The target is 3-dehydrosphinganine reductase.

Target sequence: GVFCSCLHDDIIRKQSAIADFTSNFYCGQVTGGSSGIGKCIAIECYKQGAFITLIARDENKLLQTKKEIEKYSVNDKQVVLCISVDVSKDYEQVENVLKQAQEKLGPVDMLVNCAGTSVTGKFEDIEVNSFERLMAVNYLGSVYPSRAVIATMKERRMGRIVFVSSQAGQLGLFGYTAYSPTKFALRGLAEALQMEVCVQ

Starting antibody Fv, with each chain numbered sequentially: VH: EVQLVQSGAEVKKPGASVKVSCKASGYDLDEYAIHWVRQAPGQGLEWIGYIHYKRRWKTYRRKFQGRVTMTADTSTSTVYMELSSLRSEDTAVYYCARGEYPFRITEIPYWGQGTLVTVSS VL: DVQVTQSPSSLSASVGDRVTITCRSSQSISLFKLIDDLSWYLHKPGKAPQLLIYEANKRASGVPDRFSGSGSGTDFTLTISSLQPEDFATYYCQQNFVVPFTFGQGTKVEIK

The two are predicted to dock like this:
């Protein structure tokens, strides 16, 4: 079947937790995969023999991350594909690049949405434009890739979409008035989408 | 050693169907994409489509959509291509071929020996 | 659909000659501006096609060094640096950028 889940970054940072949710897939796409938790997830998927597509804005960081991941090769036939794109800016562009990757790799088996950023500070001290920017990056940056892959997953009745949240997506925390709402939104998206895929 | 062994030549009448088999050895059939390509007499190569059994995915060239069906039987390590409503222009040698890696669909280094299908009245 | 067109349709050459075959796609086939999704195949009558070159310039396993590929975007070339008797065959390019993965019409290389 098709599964959608929302996982906390604190839990994911443990190596054993990453291994638990990355098992049994062949082709994974990881947004925000050039650094942080996205890179850690990509490394673990690669160690398990999966073919990995890294999706992030910074081409140089992607190429550096590719080299780091390739050190963990289980066989010399594994490939790390790099896509430099802003997943939050232009749905048609995101759809096109993911479709082109699917032409080479086949349909996506697992999508991990790790693209995101944070801004902290008192509500009145946060630059007003940050509120819109964080919703675009953290929320739309997860919506667009998910929208681009969901149709083939439903047709195949096979696939997994993971959204990365945090404790700030369960509790309103001091200094997180721009960040927490985006992580709450990811929980809502994951739960609603899970209900839609379960009726299949 | 990777080997793809296809079924023997077939002669069919217009309107009939043909089912060509492709038996794989030396690897797990369900881990790789299997492509089908044909060559009509005096013509070039024409890609028909591919199947990836374990990833539950098939895609066919538009001109064959509705007439071609690709299936797999993992217990016998065999992939099948069935082409229905045969016409004289379907006379061709049909090849099965395996993709390079479990995860790559493109690059087709391993080919079967070909199966001649002749459609004549 | 993306079309690929080869030139010439046929040629005659002697053993030891340098042979070039061109392939032009109807649109750019550069995946993410980094990977040119073009393959070259060799096909002899009564035999299965043989992959020579993938991603425009990468030699497939077991393919002799005399075969090389070059080009990017829309214009691609297969070069045989010193033609051998076993190299007379029909050569096909194939774009692997988007389904359907179309082949060129072929170039027949004949030994004089």
């Amino acid at each position: 079947g098709v599964f959608c889940s929302c996982l906390h970054d604190d839990i994911i940072r443990k190596q054993s937790a990453i291994a638990d949710f990355t098992s049994n897939f062949y082709c994974g796409q990881v947004t925000g995969g050039s650094s942080g938790i996205g890179k850690c997830i990509a490394i673990e998927c690669y160690k398990q023999g999966a073919f990995i597509t890294l999706i992030a804005r910074d081409e140089n960081k992607l190429l550096q991350t590719k080299k780091e991941i390739e050190k963990y090769s289980v066989n010399d036939k594994q490939v790390v594909l790099c896509i430099s794109v802003d997943v939050s800016k232009d749905y048609e562009q995101v759809e096109n690049v993911l479709k082109q990757a699917q032409e080479k790799l086949g349909p996506v088996d697992m999508l991990v949405n790790c693209a995101g950023t944070s801004v902290t500070g008192k509500f009145e001290d946060i630059e007003v434009n940050s509120f819109e920017r964080l919703m675009a990056v953290n929320y739309l940056g997860s919506v667009y890739p998910s929208r681009a892959v969901i149709a083939t997953m439903k047709e195949r009745r096979m696939g997994r979409i993971v959204f990365v949240s945090s404790q700030a997506g369960q509790l309103g925390l001091f200094g997180y008035t721009a960040y927490s709402p985006t992580k709450f939104a990811l929980r809502g998206l994951a739960e609603a989408l899970q209900m839609e895929v379960c009726v299949q | 050693e990777v080997q793809l062994v296809q079924s023997g030549a077939e002669v069919k009448k217009p309107g009939a169907s043909v089912k060509v088999s492709c038996k794989a050895s030396g690897y797990d059939l369900d881990e790789y994409a299997i492509h089908w390509v044909r060559q009509a007499p005096g013509q070039g190569l024409e890609w028909i489509g591919y199947i990836h059994y374990k990833r539950r995915w098939k895609t066919y060239r538009r001109k064959f959509q509705g007439r071609v069906t690709m299936t797999a039987d993992t217990s016998t390590s065999t992939v099948y291509m069935e082409l229905s409503s045969l016409r004289s222009e379907d006379t061709a040698v049909y090849y099965c071929a395996r993709g390079e890696y479990p995860f790559r669909i493109t690059e087709i280094p391993y080919w079967g020996q070909g199966t001649l299908v002749t459609v004549s009245s | 659909d993306v079309q690929v067109t080869q030139s010439p349709s046929s040629l005659s050459a002697s053993v030891g000659d340098r042979v070039t075959i061109t392939c032009r796609s109807s649109q750019s086939i550069s995946l993410f501006k980094l990977i040119d999704d073009l393959s070259w195949y060799l096909h002899k009558p009564g035999k299965a096609p043989q992959l020579l070159i993938y991603e425009a310039n990468k030699r497939a396993s077991g393919v002799p060094d005399r075969f090389s590929g070059s080009g990017s975007g829309t214009d691609f070339t297969l070069t045989i640096s010193s033609l051998q008797p076993e190299d007379f065959a029909t050569y096909y390019c194939q774009q692997n950028f988007v389904v359907p993965f179309t082949f060129g019409q072929g170039t027949k290389v004949e030994i004089k």

All structures here are modeled, and the effects on binding are computed estimates that no experiment has tested.

What does heavy-chain Lys54Arg + Phe103Ala do to the starting design?

Prediction: The variant is predicted to bind more tightly. In CDR-H3, Ala103 keeps the phenylalanine's contacts with target Tyr26 and Phe51 but gives up Gly49 and Ala50. In CDR-H2, Arg54 only grazes target Tyr26, to which the lysine hydrogen-bonded. Meanwhile, heavy-chain Pro102 settles against Tyr26 and heavy-chain Glu100 gains a salt bridge to target Lys77. Removing the ring may let CDR-H3 seat better, though neither mutation is tested alone. This becomes the working design.

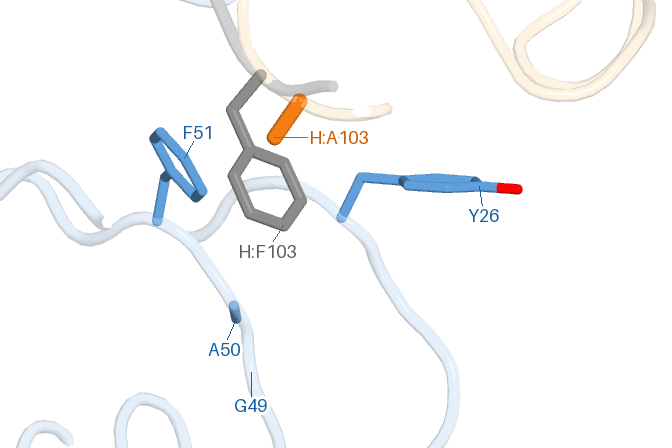
Heavy-chain Phe103Ala beside target Tyr26, Gly49, Ala50 and Phe51, with the old side chain gray, the new one orange and target residues blue. Each close-up shows one of several predicted models, with close polar atoms joined by dashes; the text follows the consensus of the predictions, so the two can differ.

How does heavy-chain Thr106Gly + light-chain Val99Leu compare with the working design?

Prediction: Predicted binding is reduced. Glycine in CDR-H3 lacks the hydroxyl with which threonine hydrogen-bonded to target Lys104, and it may also loosen the loop. In CDR-L3, Leu99 retains valine's packing and backbone hydrogen bond with target Glu103. Elsewhere, heavy-chain Arg56 and Arg104 lose hydrogen bonds to the target backbone. Neither mutation is kept.

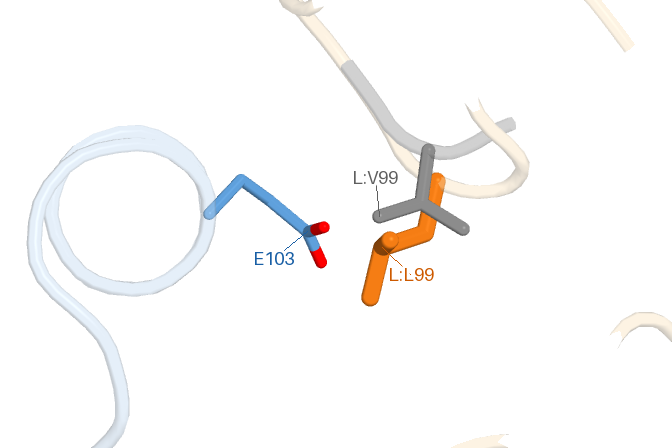
Light-chain Val99Leu next to target Glu103.

What happens with heavy-chain Arg55Ile + Ile105Val?

Prediction: The pair is computed to be highly unfavorable and is dropped. In the working design, CDR-H2 Arg55 forms a salt bridge with target Asp109 and hydrogen-bonds to the backbone of Leu105 and Pro107, while CDR-H3 Ile105 lies along target Lys104 through Gly106. The variant cannot be placed reliably on the target, so its contacts are unknown. A plausible cause is that isoleucine cannot supply arginine's polar side-chain interactions.

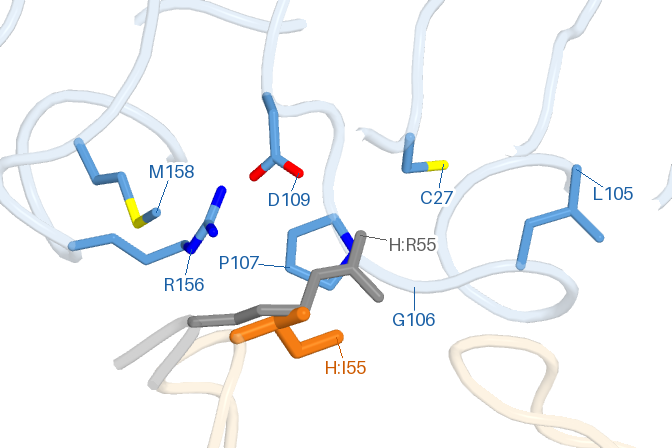
Heavy-chain Arg55Ile near target Leu105, Pro107, Asp109 and Arg156.

What about heavy-chain Arg55Gln + light-chain Phe101Tyr?

Prediction: This variant is predicted to bind much more weakly, and no reliable binding arrangement emerges. Glutamine can donate hydrogen bonds, but it is shorter than arginine and has no charge to pair with target Asp109. Phe101 in CDR-L3 only brushed target Glu103, so suspicion falls mainly on the heavy-chain mutation. The working design stands.

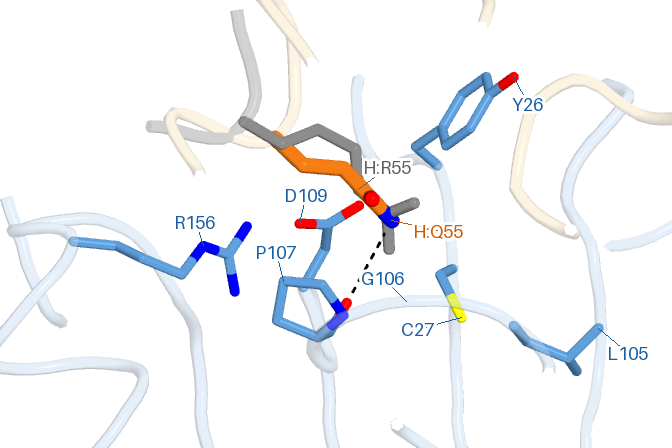
Heavy-chain Arg55Gln with target Tyr26, Pro107, Asp109 and Arg156.

How does heavy-chain Arg55Ser + Trp57Tyr fare?

Prediction: It is far inferior by the score and is set aside. Its position on the target is too uncertain for contacts to be read. Serine is probably too short to replace arginine near target Asp109, and tyrosine offers less surface than the CDR-H2 tryptophan that covered target Pro107, Thr152, Glu155 and Arg156. Either loss could contribute.

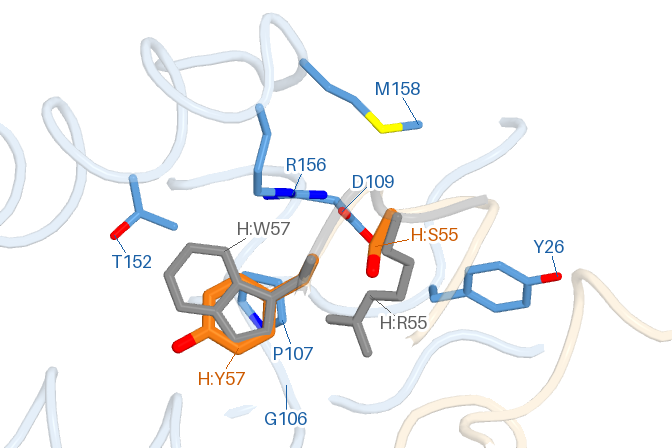
Heavy-chain Arg55Ser + Trp57Tyr among target Pro107, Asp109, Thr152 and Arg156.

What is the effect of heavy-chain Arg104Leu + light-chain Val98Arg?

Prediction: Predicted binding is improved. The CDR-H3 arginine touched target Phe51 and hydrogen-bonded to the backbone of Lys77, but its positive charge sat near target Lys104. Leucine packs against both Phe51 and Lys104, plausibly replacing repulsion with nonpolar contact. In CDR-L3, Arg98 rests against target Glu103 as valine did, with no salt bridge evident. Heavy-chain Glu107 loses its salt bridge to Lys104. The gain belongs to the pair, and both mutations enter the working design.

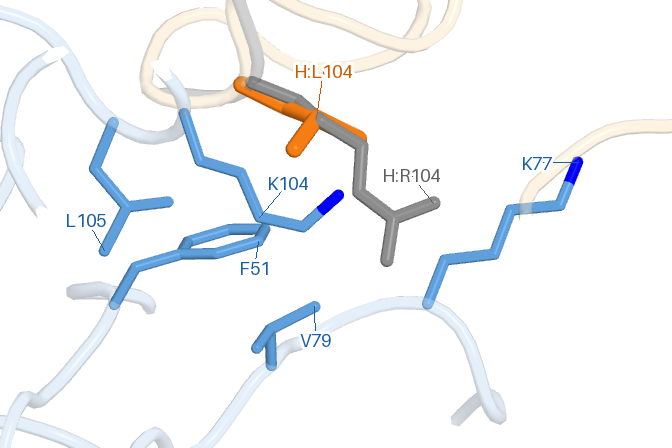
Heavy-chain Arg104Leu with target Phe51, Lys77, Val79 and Lys104.

What follows from light-chain Leu31Phe + Lys33Asn?

Prediction: These CDR-L1 mutations are predicted to weaken binding greatly and are not retained. Like leucine, Phe31 touches target Leu81 and Gln100, but it trades Lys104 for Ala101. Position 33 has no stable target contact before or after. Heavy-chain His52 and Ala103 both lose contact with target Tyr26, suggesting a disturbance that spreads beyond the mutated loop.

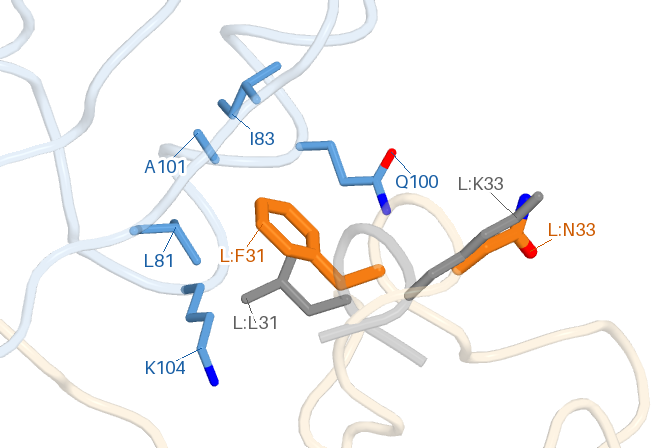
Light-chain Leu31Phe + Lys33Asn near target Leu81, Gln100, Ala101 and Lys104.

And heavy-chain Trp57Tyr + light-chain Leu31Phe?

Prediction: The variant is inferior by the score. Tyr57 still meets target Pro107 and Arg156, but the smaller ring no longer reaches Thr152 or Glu155. Phe31 again exchanges target Lys104 for Ala101, while light-chain Phe32 loses Ala101, as though the adjacent rings compete for room. The working design stays as it is.

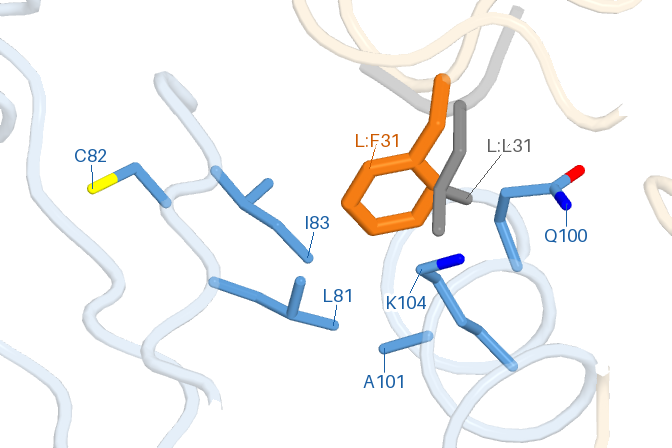
Light-chain Leu31Phe beside target Leu81, Cys82, Gln100, Ala101 and Lys104.

How does light-chain Leu31Phe + Phe97Asp affect binding?

Prediction: Predicted binding is sharply reduced, and the pair is discarded. Phe97 in CDR-L3 lay against target Gln100 and made a backbone hydrogen bond to it, whereas aspartate merely skims Lys104. Phe31 also leaves Gln100 while gaining Ala101, and heavy-chain Ile105 loses target Leu105 and Gly106. Poorer packing along this target helix and its end may explain the result.

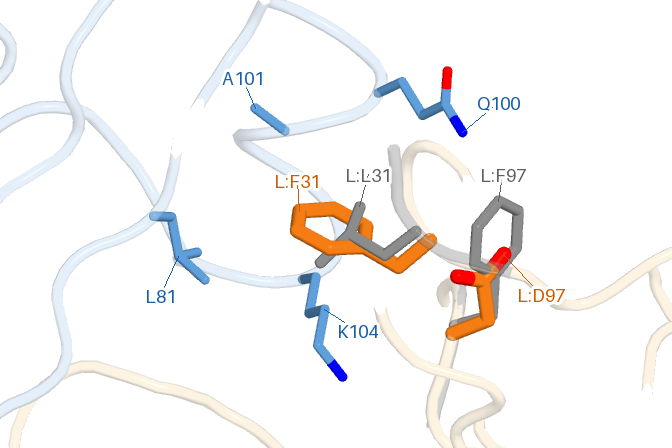
Light-chain Leu31Phe + Phe97Asp with target Leu81, Gln100, Ala101 and Lys104.

What comes of heavy-chain Ile105Val + light-chain Leu31Phe?

Prediction: The combination is computed to be strongly unfavorable. Val105 makes only glancing contacts and lacks isoleucine's backbone hydrogen bond to target Lys104. Phe31 keeps leucine's partners and adds target Ala101. Since the phenylalanine has now fared poorly with several different companions, its bulk may be a shared problem. Neither mutation is carried forward.

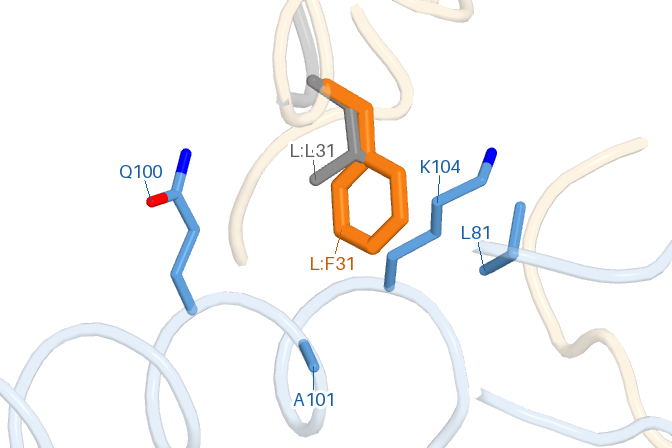
Light-chain Leu31Phe among target Leu81, Gln100, Ala101 and Lys104.

What does heavy-chain Arg55Lys + light-chain Val99Leu do?

Prediction: It is predicted to bind far more weakly and is not adopted. Lysine preserves the salt bridge to target Asp109 and the hydrogen bonds to the target backbone, although it loses Tyr26. Leu99 keeps its backbone bond to target Glu103 and adds packing there, while heavy-chain Ile105 shifts from target Leu105 and Gly106 toward Glu103. These modest differences do not readily explain so large an effect. Arginine's broad, flat tip may matter beyond its charge, but the leucine could also contribute.

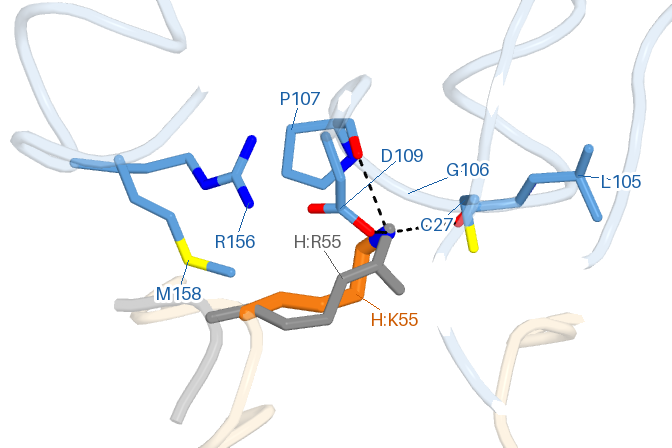
Heavy-chain Arg55Lys near target Leu105, Gly106, Pro107, Asp109 and Arg156.

How does light-chain Leu31Asp + Arg98Lys compare?

Prediction: The mutations are predicted to weaken binding. Asp31 keeps contact with target Gln100 and forms a salt bridge to Lys104, but abandons Leu81. Lys98 scarcely reaches target Glu103, where arginine packed. The new charge pair apparently fails to repay the lost packing, and the working design is retained.

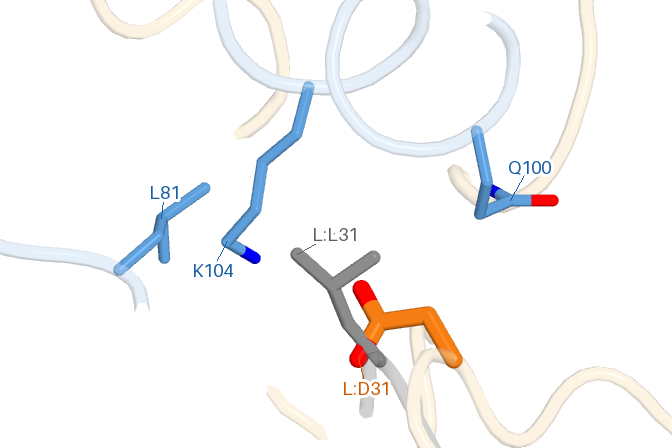
Light-chain Leu31Asp beside target Leu81, Gln100 and Lys104.

What happens with light-chain Phe32Leu + Asp37Tyr?

Prediction: This CDR-L1 variant is markedly inferior by the score and is left behind. Phe32 sat on a largely nonpolar patch of target Ile83, Val97, Gln100 and Ala101, whereas leucine ends up against Glu59 and Cys82. Tyr37 touches target Lys104 but cannot reproduce aspartate's salt bridge. Losing the aromatic fit, the charge pairing or both could account for the drop.

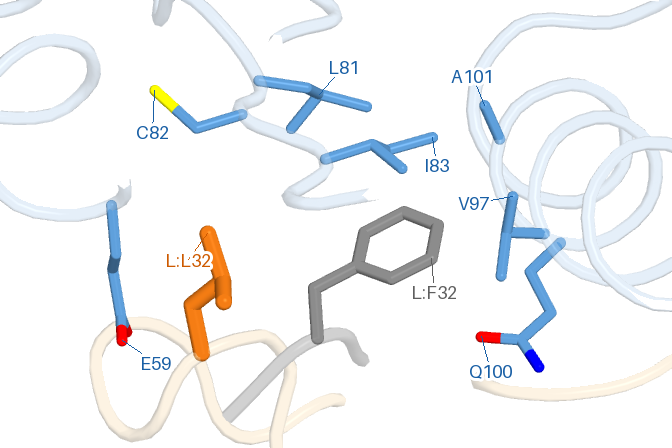
Light-chain Phe32Leu with target Glu59, Cys82, Ile83, Val97, Gln100 and Ala101.

What is the effect of light-chain Tyr54Ala + Phe101Glu?

Prediction: Predicted binding is greatly reduced, so neither mutation stays. Framework Tyr54 and CDR-L3 Phe101 only brushed target Lys77 and Glu103, respectively, and their replacements make no lasting contact. Such small direct losses explain little. However, heavy-chain Pro102 and Ala103 both leave target Tyr26, suggesting that the light-chain aromatics help hold CDR-H3 in position.

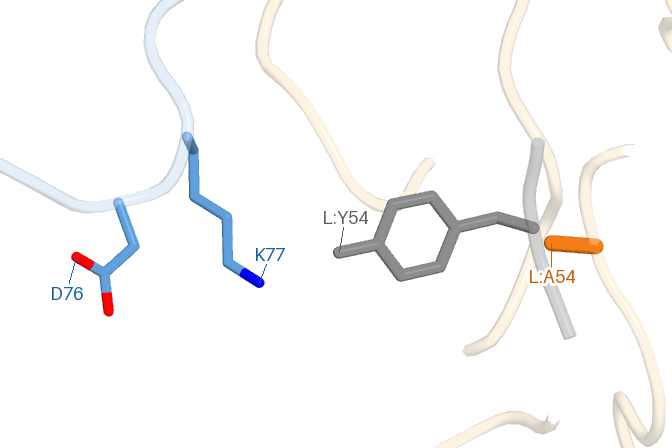
Light-chain Tyr54Ala near target Asp76 and Lys77.

How does heavy-chain Ile105Val + light-chain Ile35Thr fare?

Prediction: Predicted binding is essentially unchanged. Here Val105 preserves isoleucine's backbone hydrogen bond to target Lys104 and its packing along Lys104 through Gly106, so valine can be accommodated. Thr35 in CDR-L1 makes only faint contact with Lys104, against which isoleucine packed. Heavy-chain Thr106 loses its hydrogen bond to that lysine, suggesting that this bond is dispensable here. The working design is not replaced.

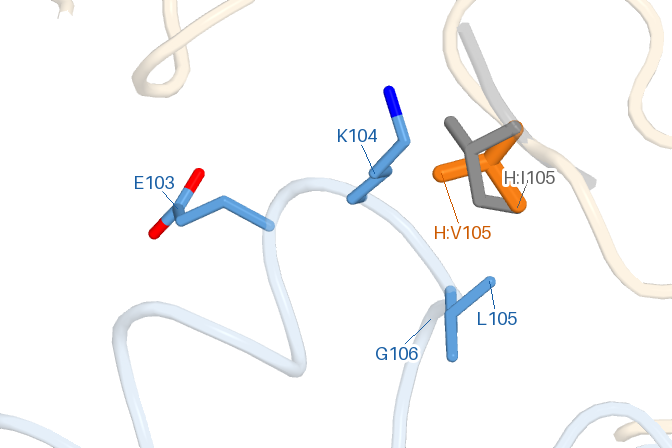
Heavy-chain Ile105Val along target Glu103, Lys104, Leu105 and Gly106.

Which design is best overall?

It carries heavy-chain Lys54Arg + Phe103Ala + Arg104Leu and light-chain Val98Arg. It is far superior to the starting design by the score, and its interface is modeled with confidence.

Final sequence: VH: EVQLVQSGAEVKKPGASVKVSCKASGYDLDEYAIHWVRQAPGQGLEWIGYIHYRRRWKTYRRKFQGRVTMTADTSTSTVYMELSSLRSEDTAVYYCARGEYPALITEIPYWGQGTLVTVSS VL: DVQVTQSPSSLSASVGDRVTITCRSSQSISLFKLIDDLSWYLHKPGKAPQLLIYEANKRASGVPDRFSGSGSGTDFTLTISSLQPEDFATYYCQQNFRVPFTFGQGTKVEIK

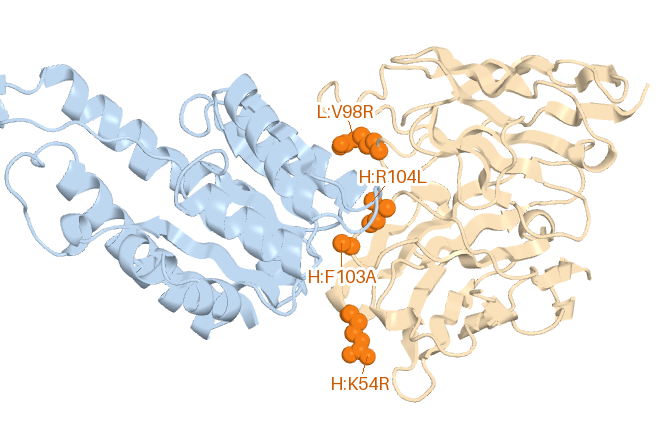
The whole final complex, with the target pale blue, the binder pale orange and the side chains that differ from the start as orange spheres.

What does this target want from a binder?

The predictions favor surrounding target Lys104 with acidic partners, light-chain Asp37 and Glu55, and with aliphatic side chains at heavy-chain positions 104 and 105, the latter also supplying a backbone hydrogen bond. Near target Tyr26 and Phe51, they favor a small heavy-chain residue 103 together with Arg54. In CDR-H2, the preference is for Arg55 against target Asp109 and the nearby backbone, and for broad Trp57 across target Pro107, Thr152, Glu155 and Arg156. On the light chain, Leu31, Phe32 and Phe97 provide nonpolar packing around target Gln100, with Arg98 beside target Glu103.

The predictions argue against replacing heavy-chain Arg55, even with lysine, putting phenylalanine or aspartate at light-chain position 31, or removing the peripheral light-chain aromatics Tyr54 and Phe101 together. Because every variant pairs mutations, these preferences for individual positions remain inferences.